Side-chain swaps in a minibinder against a Bacteroidales transketolase-like protein

The target is a transketolase-like TK C-terminal-containing protein from Bacteroidales, possibly a single domain of it.

Target sequence: MRPVDAPAVTLVANGSEVSLLMEVAALLAKEGVEARVVSVPSIGLFLDQPADYRKSVIPNNAPVFGLTAGLPSTLRSVVGPFGEVFGLDHFGASAPYKVLDEKFGFTPQAVLERVRLYMSK

Starting binder sequence: SAAREAAEAMLAAYERVIARLRQEDPDAIPPLVVFEFLPLENYEPEEEEDEGGTINIRLRPAN

A model of the two together, with the target as the first chain:
């Protein structure tokens, strides 16, 4: 287990999905797993930052999990080649978080299970 | 539960930050925000802005 400046897992969202990741992170913390959640509303501005800064925000020496209600490819550059991204291949502006809940696995428990499985690899 | 309370406190802190920024400039791109969830209890959110404009919201001991 790492200290505060080196979380055991980093969870990344680029939209309203950040609130779901907060619930996941809180559940992980209850289990003794330090979790960081990063809200990246502008992927371009984040990628323009120096590499050392980007690594300080999203460390590459621990699991990185991205959650998006849109195309997973939008988060790939942020989470890196070994990170996991869960999202939709056909993002529709008319079907936000409420339609995504139980029908598409966008619930705290379902996402927590995906994160646990990813971390166990 | 403590986990739900921590998540709700973090969400409330996040919403306050976003509301403040939108009042100042409704067209601004929302900032990068980092949330730190520690495996401890009895925390309150504490926010600060770093040199790059990133807002860090951390749960710290309430004492």
């Amino acid at each position: 287990m790492r200290p505060v400046d080196a979380p055991a897992v980093t969870l990344v969202a680029n939209g309203s999905e950040v609130s779901l990741l907060m619930e996941v992170a809180a559940l992980l913390a209850k289990e003794g797993v330090e979790a960081r959640v990063v809200s990246v509303p502008s992927i371009g501005l984040f990628l323009d930052q120096p590499a050392d800064y980007r690594k300080s925000v999203i460390p590459n020496n621990a699991p990185v999990f991205g959650l998006t209600a849109g195309l997973p490819s939008t988060l790939r550059s942020v989470v890196g080649p070994f990170g996991e991204v869960f999202g939709l291949d056909h993002f529709g502006a008319s079907a936000p978080y409420k339609v995504l809940d139980e029908k598409f696995g966008f619930t705290p428990q379902a996402v927590l299970e995906r994160v646990r499985l990813y971390m166990s690899k | 539960s403590a986990a739900r309370e921590a998540a709700e406190a973090m969400l409330a802190a996040y919403e306050r930050v976003i509301a403040r920024l939108r009042q100042e400039d409704p067209d601004a791109i929302p900032p990068l925000v980092v949330f730190e969830f520690l495996p401890l209890e009895n925390y309150e959110p504490e926010e600060e802005e770093d040199e790059g404009g990133t807002i860090n919201i951390r749960l710290r001991p309430a004492n």

Nothing here was measured experimentally; all structures and effects on binding are computational predictions.

The first design, P30M/P31F, is predicted to bind worse than the starting binder. In the original binder loop, Pro30 rests against target Pro41, while Pro31 grazes target Ser39 and Pro41. The variant cannot be placed reliably on the target, perhaps because the prolines stiffen the approach to the binder's first strand. The starting binder remains the current lead.

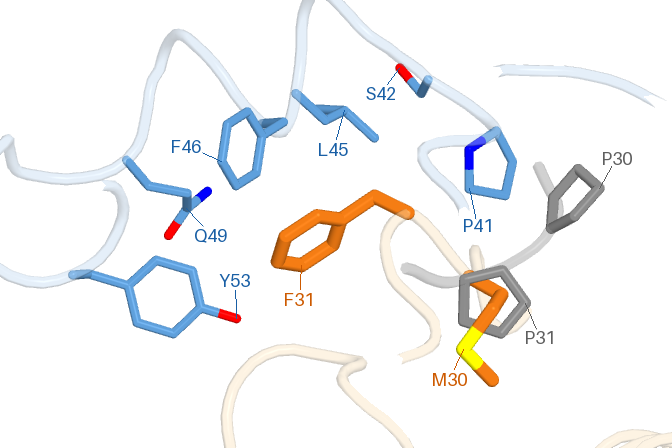
P30M/P31F near target Pro41, Leu45 and Phe46, with old side chains in gray, new ones in orange and target residues in blue. Throughout, dashed lines are the polar contacts of just the one model drawn; the text counts only contacts that most of the models share.

F35L/E36D is computed to be favorable and becomes the current lead. Like the phenylalanine before it, binder Leu35 lies against target Met22 and Val37 and forms a backbone hydrogen bond with Val37, so an aromatic ring appears unnecessary. Binder Asp36 keeps the salt bridge to target Arg36, although it approaches the like charge of target Asp5. Binder Tyr14 gains a hydrogen bond to target Ser39, which may contribute, but neither swap can be credited alone.

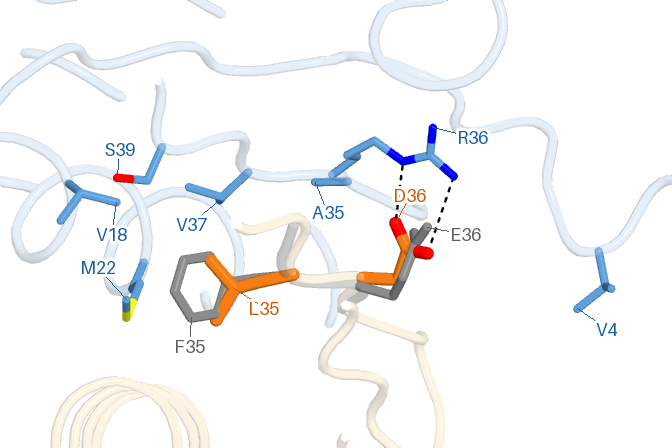
F35L/E36D with target Met22, Arg36 and Val37.

M10K/V34A underperforms the current lead by a wide margin in silico. Binder Met10, in the first helix, only brushes target Met22, and binder Val34 leans on target Arg36. No dependable complex emerges for the variant. Alanine favors strands less than valine does, and lysine brings charge near a nonpolar patch, so either could be responsible.

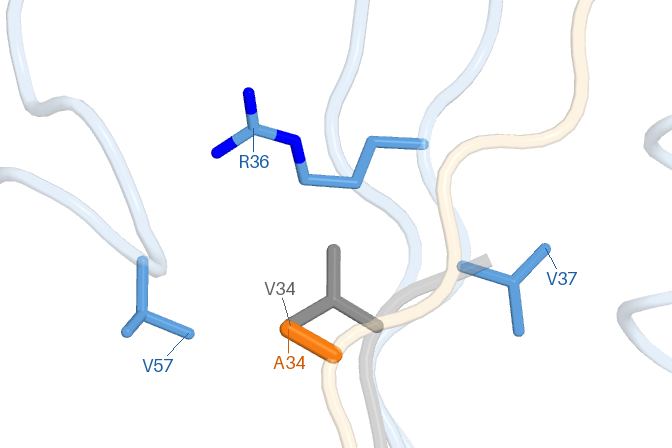
V34A beside target Arg36, Val37 and Val57.

V33F/L35D/P39V/T54V is predicted to be severely damaging. In the current lead, binder Val33 and Leu35 pair through their backbones with target Ser39 and Val37, binder Pro39 meets target Gly32, and binder Thr54 hydrogen-bonds to target Tyr53. The variant's placement is uncertain, but aspartate would be costly to bury against target Met22, and valine lacks threonine's hydroxyl.

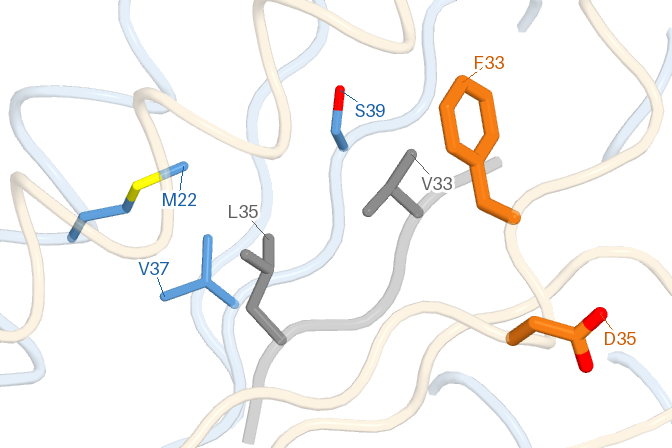
L35D and V33F, overlaid on the earlier design's pose, with target Met22, Val37 and Ser39.

With Y14R/I29L/V34I, the binder is predicted to bind much worse, and no credible pose is found. Binder Tyr14 had covered target Val18, Met22 and Ser39 while hydrogen-bonding to the serine, a dual role that flexible, charged arginine probably fills poorly. The other swaps are chemically mild, but they alter the binder residues touching target Leu45 and Arg36 and cannot be assumed harmless.

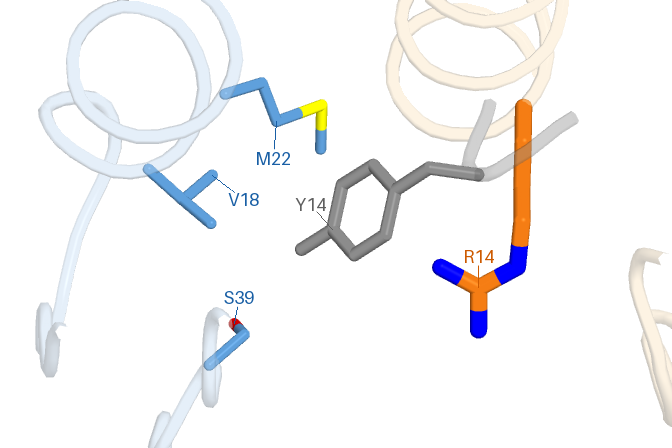
Y14R, overlaid on the earlier design's pose, with target Val18, Met22 and Ser39.

L11Y/V34P is computed to be strongly unfavorable. Binder Leu11 fits against target Ser19 and Met22, where tyrosine may be too bulky. Proline replaces the binder valine that contacts target Arg36, and its ring and missing amide hydrogen could distort the pairing strand. The variant has no well-defined binding mode with which to check either inference.

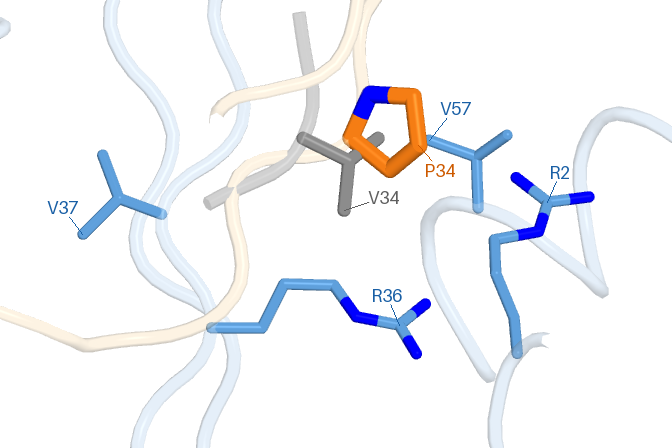
V34P near target Arg36, Val37 and Val57.

V33S/L38R also underperforms heavily in silico and yields no trustworthy complex. Binder Val33 bonds to target Ser39 through its backbone, which serine could do in principle, though valine may hold the strand's shape better. Arginine might seem a good partner for target Glu34, which binder Leu38 touches, yet no benefit is evident in this combination.

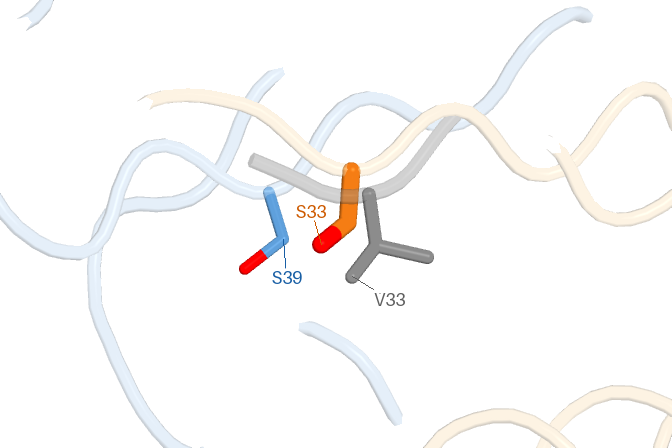
V33S next to target Ser39.

The pair L32M/V33Y is predicted to bind far worse than the current lead. Binder Leu32 sits among target Val38, Val40, Phe46 and Val57, and methionine would preserve that nonpolar character. Suspicion therefore falls on tyrosine disturbing the binder's backbone pairing with target Ser39, although the variant docks too uncertainly to tell.

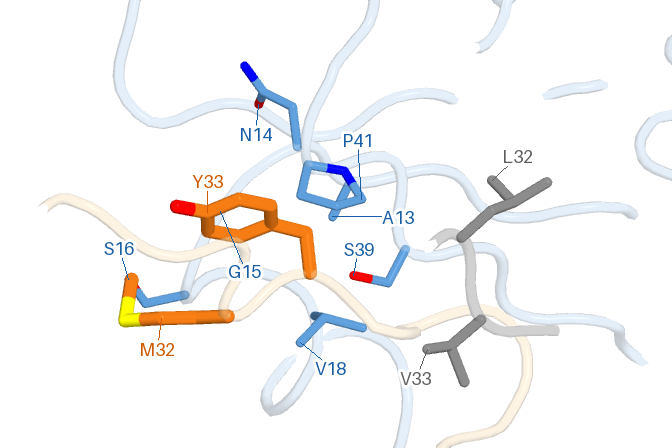
L32M/V33Y, overlaid on the earlier design's pose, with target Val18, Ser39 and Pro41.

L11V/G52Y outperforms the current lead in silico and replaces it. The smaller binder Val11 retains target Met22 but no longer reaches Ser19. In a binder loop where glycine made no lasting contact, Tyr52 now lies against target Pro50 and Tyr53. This added ring packing is a plausible source of the gain, as is the end of a close approach between the like charges of binder Arg58 and target Arg36.

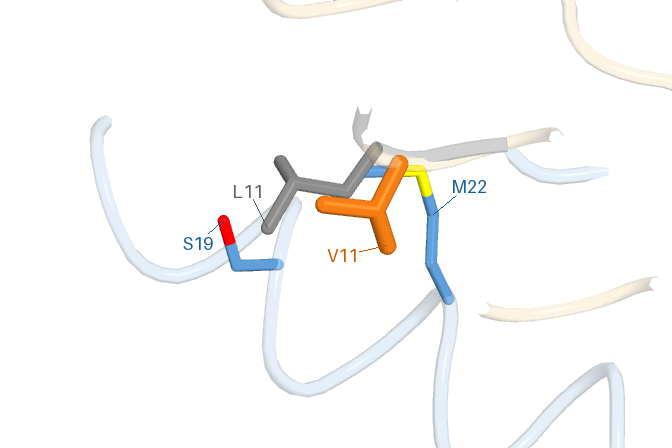
L11V with target Ser19 and Met22.

V11L/P39L/D50T/Y52N is predicted to be highly damaging, leaving the binder without a convincing pose. Leu11 restores a residue that the binder has already accommodated. The likelier causes are the replacement of binder Pro39, which nestles against target Ala29, Gly32 and Glu34, and of binder Asp50 and Tyr52, which respectively hydrogen-bond to and lie against target Tyr53.

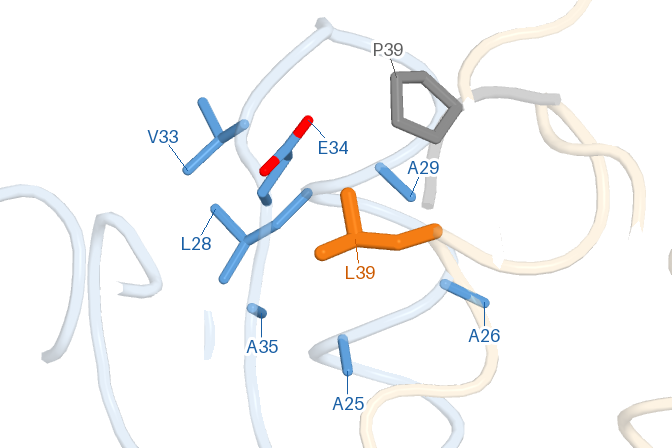
P39L, overlaid on the earlier design's pose, near target Ala29, Val33 and Glu34.

V11L/A12R/V17G/L32A is predicted to be advantageous and is carried forward as the current lead. Binder Leu11 still touches target Met22, and binder positions 12 and 17 make no stable target contact before or after. Binder Ala32 keeps target Phe46 but gives up Val38, Val40 and Val57, and binder Asp50 loses its hydrogen bond to target Tyr53. Meanwhile, binder Arg4 forms a salt bridge with target Glu23, and binder Pro31 reaches target Leu45. A smaller residue 32 may let the binder settle differently, but the contacts do not clearly explain the improvement.

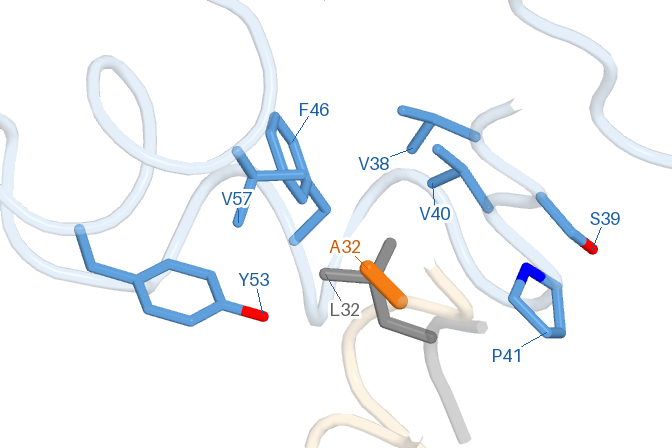
L32A among target Val38, Val40, Phe46 and Val57.

Adding A6Y/L38P/L59A gives a design that is predicted to bind better, and it takes over as the current lead. Where alanine scarcely reached target Ala26, binder Tyr6 covers both Ala26 and Ala29, whose small side chains plausibly leave room for a ring on the target helix. Binder Pro38 makes only glancing contact with target Ala29 and Glu34, less substantial than leucine's packing on Glu34, but may stiffen the loop. Binder position 59 stays clear of the interface.

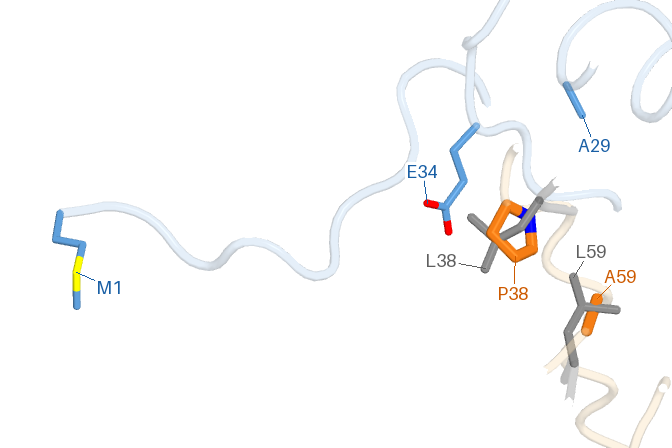
L38P/L59A with target Met1, Ala29 and Glu34.

A3Y/M10Y/D36W is computed to be very unfavorable. Binder Tyr3 adds target Lys30 to alanine's contacts with Ala26 and Leu27, and binder Tyr10 presses more fully on target Met22. However, binder Trp36 merely lies against target Arg36, forfeiting the salt bridge. Binder Tyr6, Ala7 and Leu11 also lose target Ala29, Glu23 and Met22, respectively, suggesting that the new rings displace the helix.

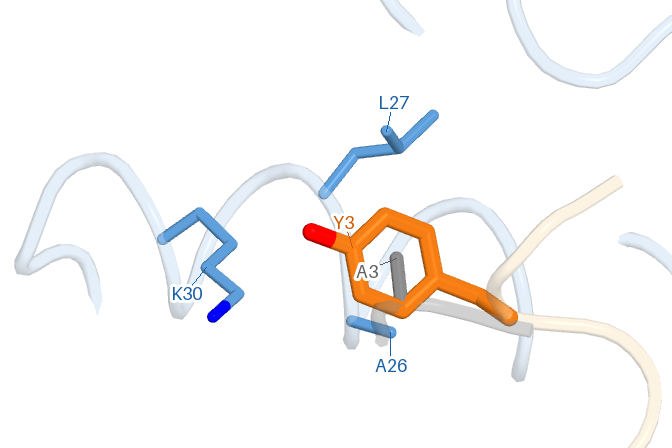
A3Y beside target Ala26, Leu27 and Lys30.

A32Y/V33M/F37V falls far below the current lead in silico, with no reliable docking arrangement. Binder Phe37 had spanned target Met22, Ala25, Ala26 and Val37, a nonpolar surface that valine is probably too short to cover. Tyrosine may also crowd the site where binder Ala32 meets target Phe46, and methionine replaces the binder valine paired with target Ser39.

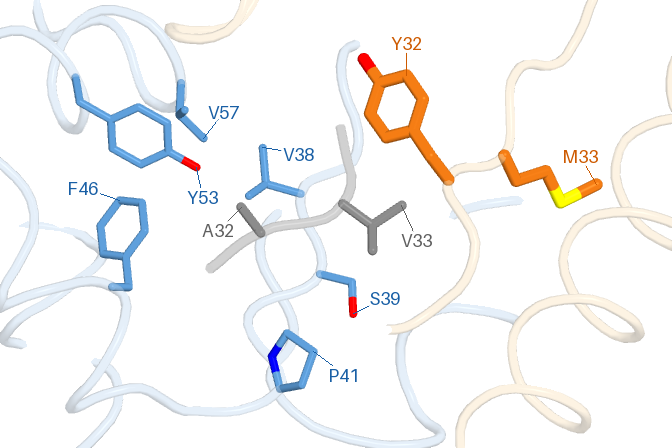
A32Y/V33M, overlaid on the earlier design's pose, with target Ser39, Phe46 and Tyr53.

A7Y/Y52I is predicted to be tolerated, with essentially no change, and the current lead is kept. Binder Tyr7 extends alanine's contacts with target Met22 and Glu23 to Ser19, while binder Ile52 touches target Tyr53 as tyrosine did. Binder Tyr14 gains target Val18 but loses its hydrogen bond to Ser39, so gains and losses may cancel.

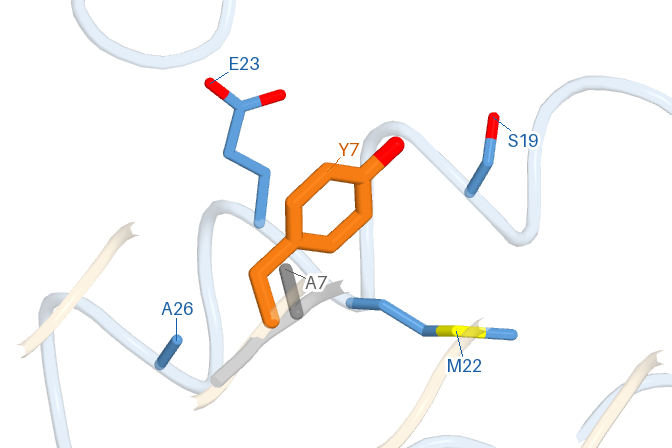
A7Y with target Ser19, Met22 and Glu23.

A2R/A3L/R4H/L35A underperforms the current lead in silico. Binder Arg2 loses alanine's contact with target Lys30, binder Leu3 trades target Ala26 and Leu27 for Lys30, and binder His4 drops a faint contact with target Glu23. Binder Ala35 preserves the backbone bond to target Val37 but not the side-chain packing on Met22 and Val37, which suggests that strand pairing needs nonpolar support.

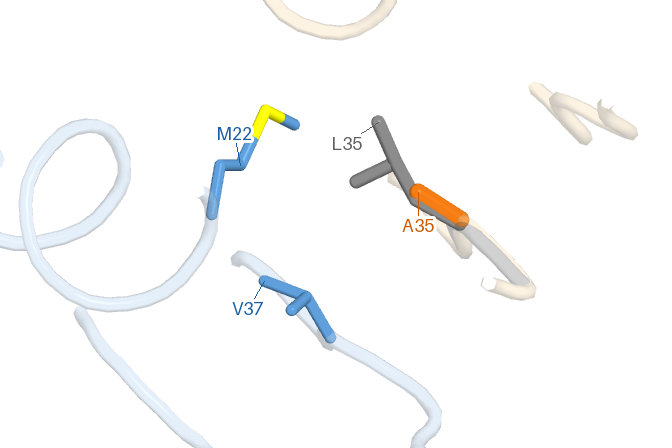
L35A with target Met22 and Val37.

The best design overall is the one obtained with A6Y/L38P/L59A. It differs from the start by A6Y/A12R/V17G/L32A/F35L/E36D/L38P/G52Y/L59A and is predicted to bind far better, through a confidently modelled interface.

Final binder sequence: SAAREYAEAMLRAYERGIARLRQEDPDAIPPAVVLDFPPLENYEPEEEEDEYGTINIRARPAN

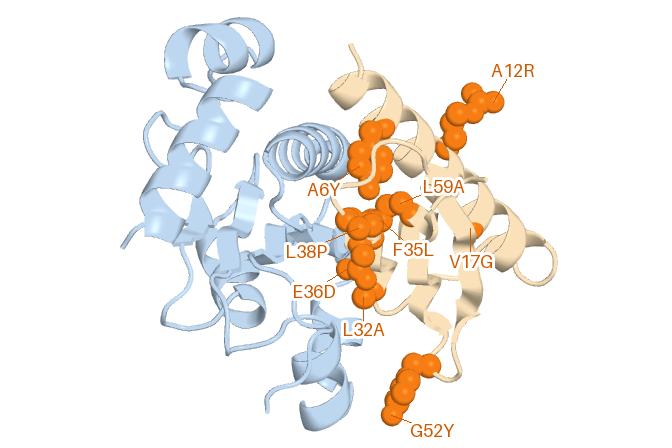
The whole final complex, with the target in pale blue, the binder in pale orange and side chains that differ from the start as orange spheres.

Since every design combines swaps, individual preferences remain inferences. The predictions favor a binder strand whose residues 33, 35 and 37 pair with the backbone of target Ser39, Val37 and Ala35. Binder Leu35 and Phe37, together with Leu11 and Tyr14 from the helix, provide nonpolar cover for target Met22, and Tyr14 also hydrogen-bonds to target Ser39. An acidic binder residue 36 suits target Arg36. At the edges, the predictions favor binder Tyr6 over target Ala26 and Ala29, and tyrosine or isoleucine at binder position 52 against target Tyr53, while alanine suffices at binder position 32.

They favor keeping binder Val33 and Val34, since every design replacing either fares far worse, as well as Pro30, Pro31 and Pro39. The changes to avoid appear to be placing charge against target Met22, shrinking binder Leu35 or Phe37, removing the salt bridge to target Arg36, and adding bulk at binder position 3, where alanine already fits the target helix.